Changing a minibinder against a Bacillaceae phosphoribosylanthranilate isomerase

A threonine on a surface helix sat in the middle of this site, with both hydrophobic and polar neighbours. The target was N-(5'-phosphoribosyl)anthranilate isomerase from Bacillaceae, an enzyme of tryptophan biosynthesis, and the binder had 68 residues. All structures and binding effects here were computed, so however plausible they seem, they remain unmeasured predictions.

Target sequence: MNIKVCGHQSLQDVETTLKTDIGYLGFIFAPSKRRVQAEQVREWIDSVDIKEKKLVGVFVNASFEEIADILKVVPLDVIQCHGTESPAYILTLKQMTNCEIWKAIHHEPSAVERMKTYENTVEGYVIDAKVSGQWGGTGQTFAWEYIPQYIEEAKRQGAECYIAGGVNVDTIDQLLTYSPSAIDIASGSETNGVKDLAKIKTIEDKVISYVTASSR

Starting binder: MSYVEKFKKQYRSAYEYYKANGGEGKEDFKAALRYAIKLLEDGEQVSLSPEVAEELAKFLEEILAKLD

The two are predicted to dock like this:
């Protein structure tokens, strides 16, 4: 199971996540309490051994020029499109970079149909709760009985499916009962806005225990 | 399927999505097409011959014209 921790805001946050087996580090370049600048991120990753961890840049309806400028500074592995970016936008983005592209999909009745419109354009989906006036990262959950439909559609396309929204130490056990293929942790990884190693390790250990028990 | 065939199929599918969605996001679609044409004309596409790049740019121009 793939695990992403999103919203790294400092070198300390990066160093905290480096103490874990978490595979994906998220950085937010869109309007957010957790927004960072490309030069800050470059400085942090140059100060450490990032090892085999992947860097995810999160954007909301960014211009192609803005993304190109950020890519010149930070060697992102993944571009996560978390706004209303169309299939045409994704296709053009794929023309300018070799990054994996992930598309965020808000939970709603038409969400699976929307996923189908991105078929063969993205390597992953991020499914989260829809909150009016917010793009994501709210700590809200959606009706998780719908998770199997999202996983099935992503698998049909050969894409990953990250479950986001309200993933934390208190909710992880229930989430795991739906057998998610990947998870995305933002506020649930933090105490007072700083990445919390104990919370991240607790979630990681529960995932490992679940996967081990399920394989038996 | 060749790179050219895949490219055209993908952008045709994006056009059909745009139409099925009631033409929502027209300016964003135009912006995406113009930027892709720019990349092709500037020769920033890796491993494309000038002839292929011109063919794909003309194809995108045809879609762009349908949005007006």
């Amino acid at each position: 199971m793939n695990i992403k921790v999103c919203g790294h805001q400092s070198l300390q946050d990066v160093e905290t996540t480096l103490k874990t087996d978490i595979g994906y580090l998220g950085f937010i370049f869109a309007p957010s309490k957790r927004r960072v600048q490309a030069e800050q991120v470059r400085e942090w990753i140059d100060s450490v051994d990032i090892k085999e961890k992947k860097l995810v840049g999160v954007f909301v309806n960014a211009s192609f020029e803005e993304i190109a400028d950020i890519l010149k500074v930070v060697p992102l592995d993944v571009i996560q499109c978390h706004g209303t970016e169309s299939p045409a936008y994704i296709l053009t983005l794929k023309q300018m970079t070799n990054c994996e592209i992930w598309k965020a999909i808000h939970h709603e009745p038409s969400a699976v149909e929307r996923m189908k419109t991105y078929e063969n354009t993205v390597e992953g989906y991020v499914i989260d709760a829809k909150v009016s006036g917010q793009w994501g990262g709210t700590g809200q959950t959606f009706a998780w009985e719908y998770i199997p439909q999202y996983i099935e559609e992503a698998k049909r396309q050969g894409a990953e499916c990250y479950i986001a929204g309200g993933v934390n130490v208190d909710t992880i056990d229930q989430l795991l009962t739906y057998s998610p293929s990947a998870i995305d942790i933002a506020s649930g990884s933090e105490t007072n806005g700083v990445k919390d190693l104990a919370k991240i390790k607790t979630i990681e250990d529960k995932v490992i225990s679940y996967v081990t028990a399920s394989s038996r | 399927m060749s790179y050219v065939e895949k490219f055209k199929k993908q952008y045709r599918s994006a056009y059909e999505y745009y139409k099925a969605n009631g033409g929502e996001g027209k300016e964003d679609f135009k912006a995406a097409l113009r930027y892709a044409i720019k990349l092709l004309e500037d020769g920033e596409q890796v491993s494309l011959s000038p002839e292929v790049a011109e063919e794909l740019a003309k194809f995108l121009e045809e879609i762009l014209a349908k949005l007006d």

That threonine was the target's Thr92, which shared its helix with Ala88, Leu91, Gln95 and Met96, while Phe64 lay on another helix alongside. The binder met this surface with two helices and a loop. Each variant was built on the best design so far and compared with it.

Variant 1. Binder aspartate 28, in the second helix and without a steady target contact, was changed to glutamine. The predicted interaction lost a great deal of strength against the starting design. No reliable binding pose emerged, so contacts could not explain the loss, and the change was dropped.

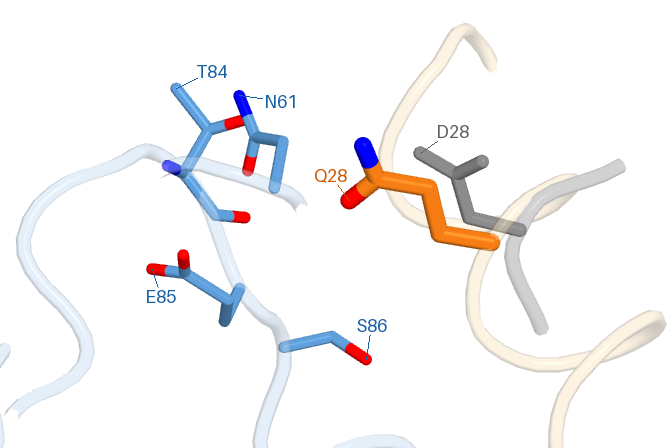
Aspartate 28 to glutamine, laid onto the earlier pose near target Asn61, Thr84, Glu85 and Ser86, with the old side chain gray, the new one orange and target residues blue. Only one of the repeated predictions is pictured each time, with dashes for its possible hydrogen bonds; only those that persist from model to model count as bonds in the text.

Variant 2. Three changes came together: alanine 32 to serine, glutamine 45 to valine and valine 46 to lysine. Ala32 had packed against target Phe64 and Ala88, with a backbone hydrogen bond to Thr92. In the loop, Gln45 had hydrogen-bonded to target Gln95, and Val46 had no steady partner. Honestly, this mutant looked like an improvement in predicted binding, and all three changes were carried forward. Ser32 kept alanine's contacts and added a hydrogen bond to the target's Tyr89 backbone, Val45 rested against Gln95, and Lys46 made no lasting contact. No single change could be given the credit.

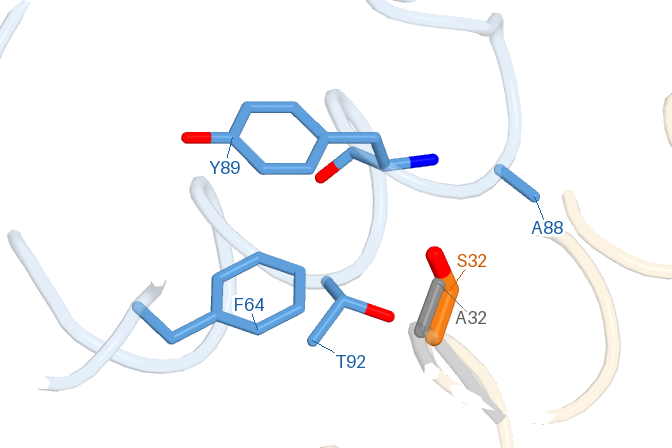
Alanine 32 to serine, with target Phe64, Ala88, Tyr89 and Thr92.

Variant 3. Alanine 36, whose methyl group lay against target Thr92, became leucine. In silico, affinity declined relative to the best design so far. Leu36 packed against target Gln95 instead, while binder Tyr35 lost touch with Thr92 and binder Leu39 with Gln95. The larger side chain probably pushed its neighbours off the target helix, and alanine stayed.

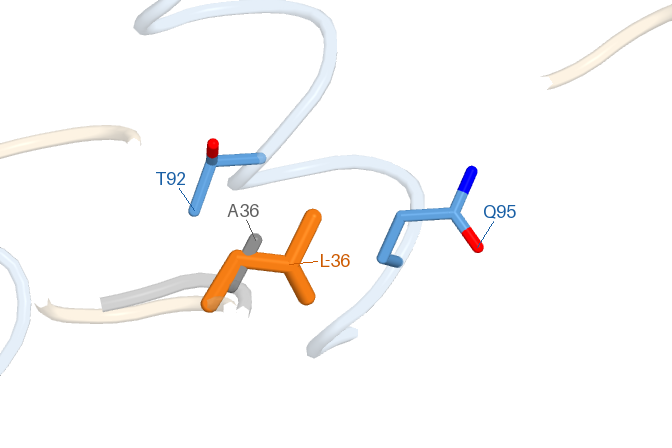
Alanine 36 to leucine, with target Thr92 and Gln95.

Variant 4. The same alanine 36, beside target Thr92, was changed to histidine. This binder was predicted to engage the target far less tightly than the best design so far. It had no dependable pose, although a rigid, polar ring would plausibly fit badly where a methyl group had sat. The change was discarded.

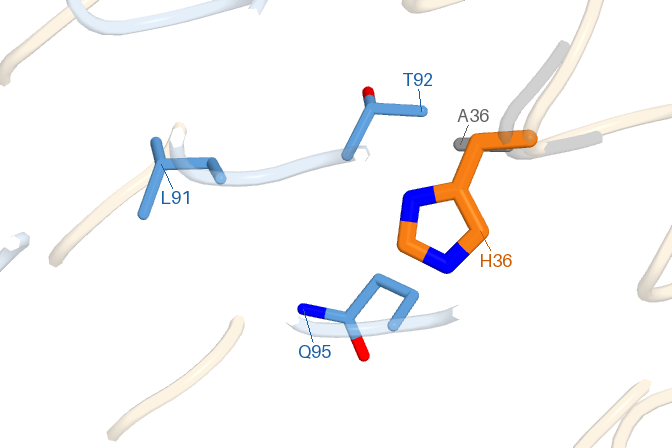
Alanine 36 to histidine, laid onto the earlier pose beside target Leu91, Thr92 and Gln95.

Variant 5. Let's talk about serine 32 to methionine, alanine 36 to serine and valine 45 to serine, made together. Ser32 had touched target Phe64, Ala88, Tyr89 and Thr92, Ala36 had touched Thr92, and Val45 had touched Gln95. The combination badly hurt predicted binding and was not kept. Met32 packed against Tyr89 in place of bonding to it, Ser36 hydrogen-bonded to Thr92 and Gln95, and Ser45 also bonded to Gln95. Binder Tyr11 exchanged its bonds to Thr92 for a bond to Gln95, and binder Tyr3 lost its own. The new polar contacts may have displaced better ones, but the blame could not be divided.

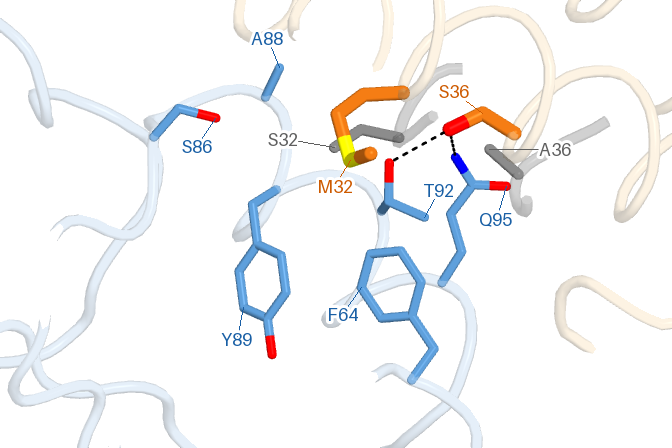
Serine 32 to methionine and alanine 36 to serine, with target Phe64, Ser86, Ala88, Tyr89, Thr92 and Gln95.

Variant 6. Glutamine 10, in the first helix, was changed to arginine. It had packed against target Leu91 and hydrogen-bonded to the backbone of Asn120. Introduced into the best design so far, arginine produced a large loss in computed binding and was dropped. It kept both interactions and even added packing against Asn120, so the contacts did not explain the result. Partly burying a charge beside a leucine may have been costly.

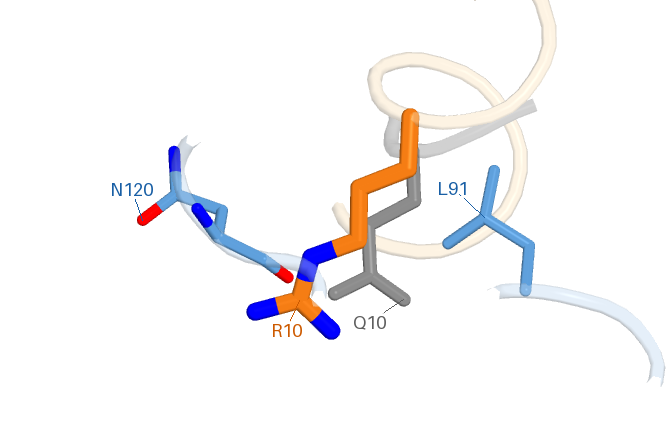
Glutamine 10 to arginine, with target Leu91 and Asn120.

Variant 7. This combined tyrosine 35 to phenylalanine, leucine 39 to valine and valine 45 to isoleucine. Tyr35 had lain against target Phe64, Glu65 and Thr92, Leu39 against Gln95 and Met96, and Val45 against Gln95. The modelled interaction lost much of its strength, and none of the changes was retained. Phe35 kept the ring's contacts and reached Met96, but Val39 and Ile45 only grazed their partners. Looser packing around Gln95 was a likely cause, though the missing hydroxyl could also have mattered.

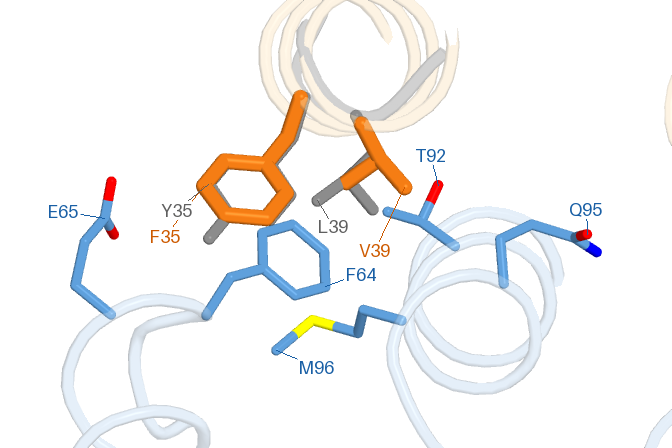
Tyrosine 35 to phenylalanine and leucine 39 to valine, with target Phe64, Glu65, Thr92, Gln95 and Met96.

Variant 8. Alanine 36 was changed to glycine, removing the methyl group that met target Thr92. In the predictions, this looked like a step backward, so alanine stayed. Gly36 hardly reached Thr92 or Gln95, and the hydrogen bond to Gln95 passed from binder Tyr3 to Tyr11. Glycine probably left a gap, and it also tends to destabilize helices.

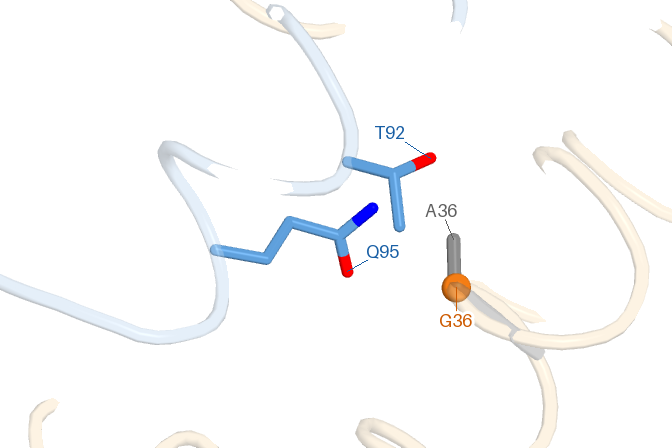
Alanine 36 to glycine, with target Thr92 and Gln95.

Variant 9. Alanine 36, still packed against target Thr92, became threonine. Computed affinity declined relative to the best design so far, and the change was set aside. Thr36 hydrogen-bonded to Thr92 and touched Gln95, but binder Tyr11 lost its bonds to Thr92, as it had in the variant carrying Ser36. A hydroxyl here seemed to compete with the tyrosine.

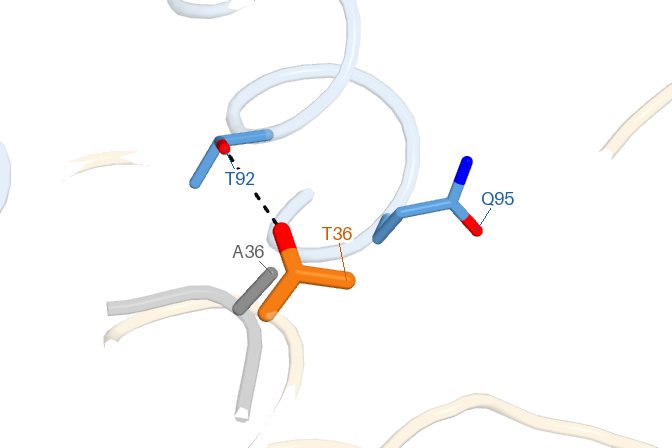
Alanine 36 to threonine, with target Thr92 and Gln95.

Variant 10. Tyrosine 17, in the first helix and resting on target Thr117, was changed to isoleucine. The binder bearing it was predicted to engage the target more tightly, and it became the best design so far. Ile17 kept the Thr117 contact, and binder Ala14 gained one with target Pro87. The more compact hydrophobic side chain may have let this part of the helix settle closer.

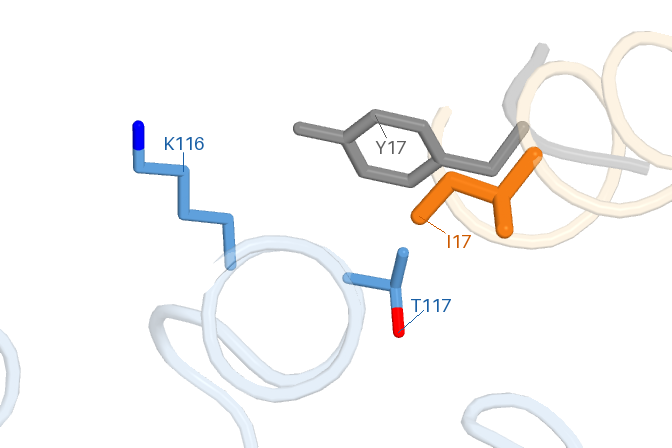
Tyrosine 17 to isoleucine, with target Lys116 and Thr117.

Variant 11. Consider tyrosine 3 to asparagine, glutamine 10 to lysine and tyrosine 35 to valine, all at once. Tyr3 had hydrogen-bonded to target Gln95, Gln10 had met Leu91 and the Asn120 backbone, and Tyr35 had covered Phe64, Glu65 and Thr92. The set hurt predicted binding severely and was dropped. Asn3 had no steady contact, Lys10 lost the Asn120 bond, and Val35 no longer reached Glu65. Any of these losses could have contributed.

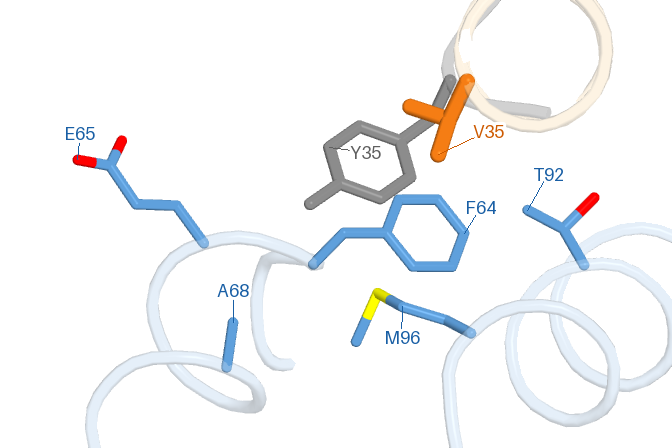
Tyrosine 35 to valine, with target Phe64, Glu65, Ala68, Thr92 and Met96.

Variant 12. Alanine 31, which only brushed target Phe64, became histidine. Introduced into the best design so far, it produced no net change in predicted binding and was not adopted. His31 packed against Phe64 and binder Asp28 gained a hydrogen bond to target Ser86, but binder Ala14 left Pro87 and Tyr35 left Glu65. The gains and losses may have cancelled.

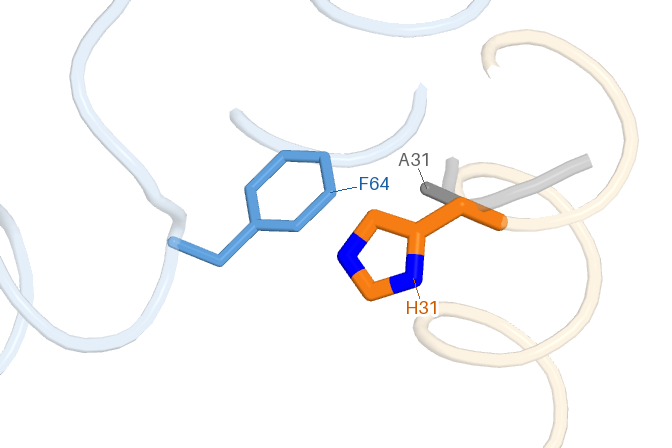
Alanine 31 to histidine, with target Phe64.

Variant 13. Serine 32 was changed to methionine, this time alone. The serine had packed against target Phe64 and Ala88, with its backbone bonded to Thr92. The computed interaction lost a great deal of strength, so serine stayed. Met32 added packing against Tyr89, but binder Ala14 came away from Pro87 and Ala88, and Tyr11 lost its bond to the Thr92 backbone. The long side chain probably wedged the first helix off the target, which could also account for much of the loss in variant 5.

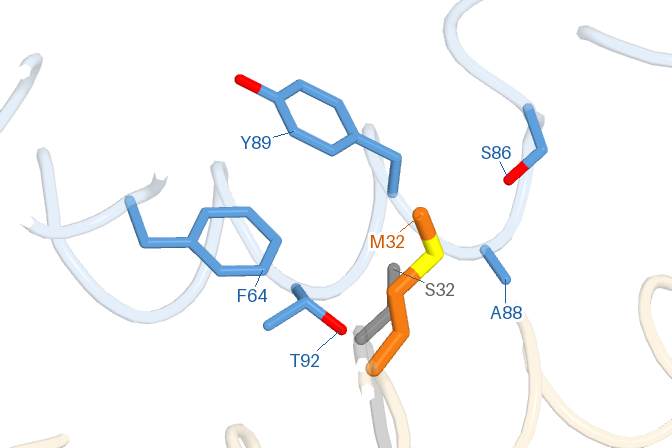
Serine 32 to methionine, with target Phe64, Ser86, Ala88, Tyr89 and Thr92.

Variant 14. Valine 45, by now in only light contact with target Gln95, became arginine. Honestly, the prediction looked like a wash, and valine stayed. Arg45 packed against Gln95 and hydrogen-bonded to its side chain and backbone, while binder Ala14 lost Pro87. Bonds made from a loop may barely repay the cost of shedding water and holding a flexible side chain still.

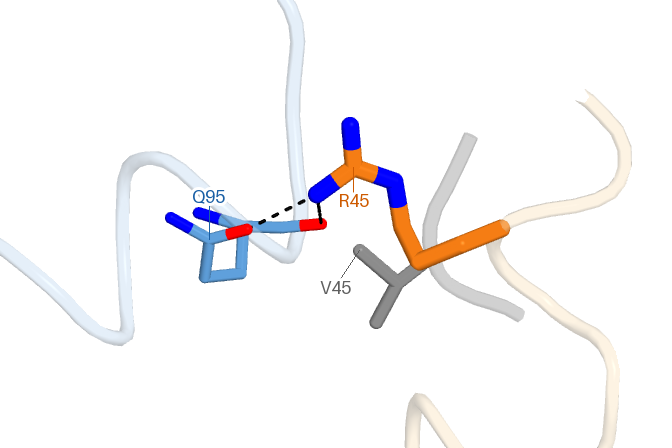
Valine 45 to arginine, with target Gln95.

Variant 15. Phenylalanine 7, packed against target Gln95, was changed to tyrosine. In silico, affinity fell far below that of the best design so far, and the change was dropped. Tyr7 still met Gln95, and the only contact lost was binder Ala14 with Pro87, which also vanished in neutral variants. The contacts therefore left the drop unexplained, though the added hydroxyl may have lacked room or a partner.

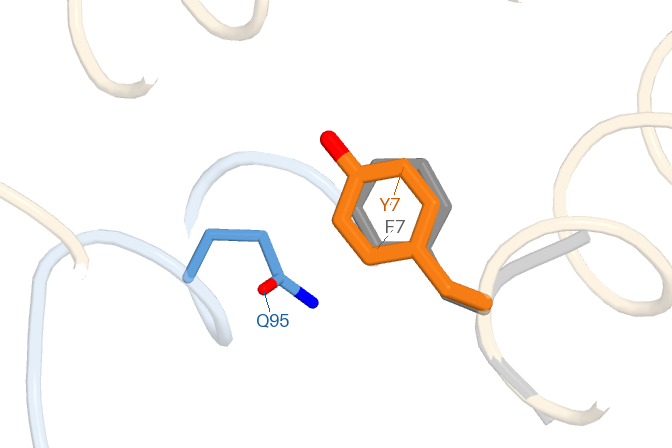
Phenylalanine 7 to tyrosine, with target Gln95.

Variant 16. Tyrosine 11 became leucine. The tyrosine had packed against target Leu91 and hydrogen-bonded to both the side chain and backbone of Thr92. This binder was predicted to engage the target far less tightly and was discarded. No trustworthy pose was found. Leucine has neither the reach nor the hydroxyl of tyrosine, so the change probably removed a central anchor.

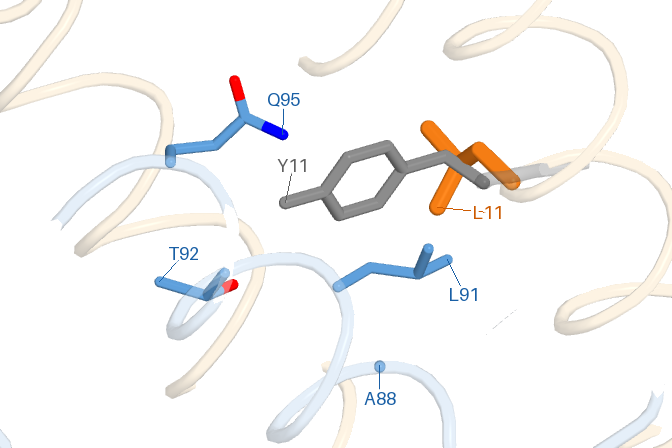
Tyrosine 11 to leucine, laid onto the earlier pose beside target Ala88, Leu91, Thr92 and Gln95.

Variant 17. Let's talk about serine 32 back to alanine, at the position touching target Phe64, Ala88 and Thr92. It left predicted binding about the same, and serine was retained. Ala32 made the same contacts, although binder Ala14 lost Pro87. Small size seemed to matter more here than the hydroxyl, which also cast doubt on serine as the source of the gain in variant 2.

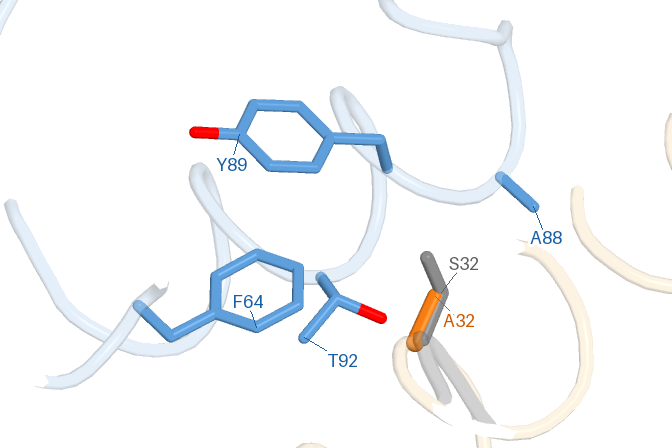
Serine 32 to alanine, with target Phe64, Ala88, Tyr89 and Thr92.

Variant 18. Aspartate 28, with no steady target contact, was again changed to glutamine, now alongside Ile17, Ser32, Val45 and Lys46. Introduced into the best design so far, it produced a gain in predicted binding and was kept. Gln28 hydrogen-bonded to the side chain and backbone of target Ser86 and packed against Tyr89. Its extra length and neutral amide probably suited this spot near target Glu85 better than a short acid did. The same change had fared very badly in variant 1, so its value apparently depended on the rest of the binder, for reasons the contacts did not reveal.

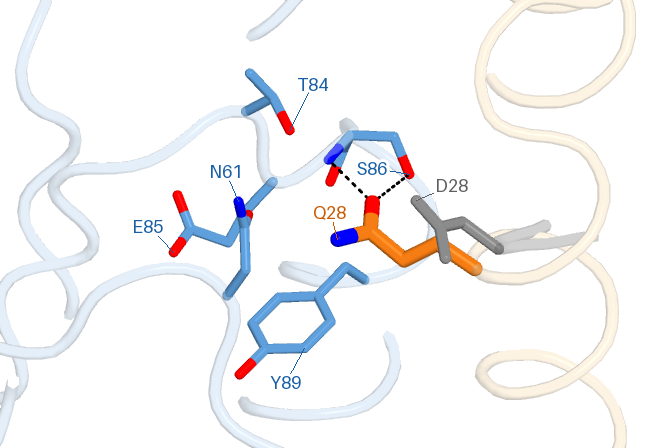
Aspartate 28 to glutamine, with target Asn61, Thr84, Glu85, Ser86 and Tyr89.

Variant 18 was the best design overall, with a confidently modelled interface and far better predicted binding than the start. It carried tyrosine 17 to isoleucine, aspartate 28 to glutamine, alanine 32 to serine, glutamine 45 to valine and valine 46 to lysine.

Final binder: MSYVEKFKKQYRSAYEIYKANGGEGKEQFKASLRYAIKLLEDGEVKSLSPEVAEELAKFLEEILAKLD

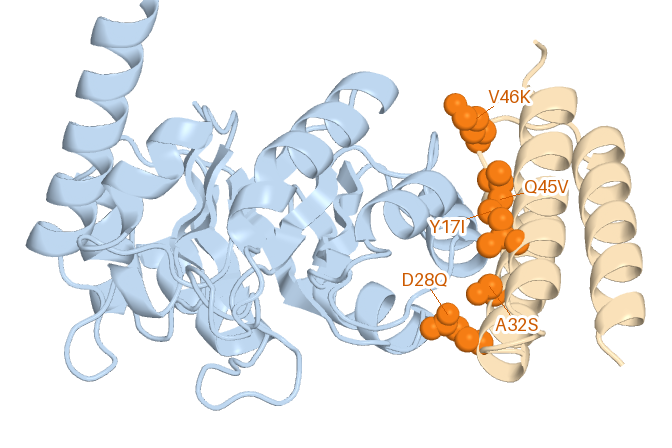
The whole final complex, with the target pale blue, the binder pale orange and the side chains that differ from the start as orange spheres.

The predictions favored a close fit around the target's Thr92, with binder Tyr11 supplying hydrogen bonds, alanine at 36, and serine or alanine at 32. Around that centre they favored Phe7 against target Gln95 and a neutral Gln10 at Leu91 and Asn120. Binder Tyr3, Tyr35 and Leu39 also looked worth keeping, although they were only changed in groups. At the edges, the predictions preferred a compact hydrophobic Ile17 near target Pro87 and Thr117 and, with the other changes in place, Gln28 reaching Ser86 and Tyr89. Binder positions 31 and 45 tolerated larger polar side chains without benefit.

The changes to avoid, by these predictions, were bulk at binder 32, anything tried other than alanine at 36, a positive charge at 10, a hydroxyl on the ring at 7 and loss of the tyrosine at 11. Extra contacts were no guarantee of better predicted binding, especially when they displaced those already made to the target's Thr92 helix.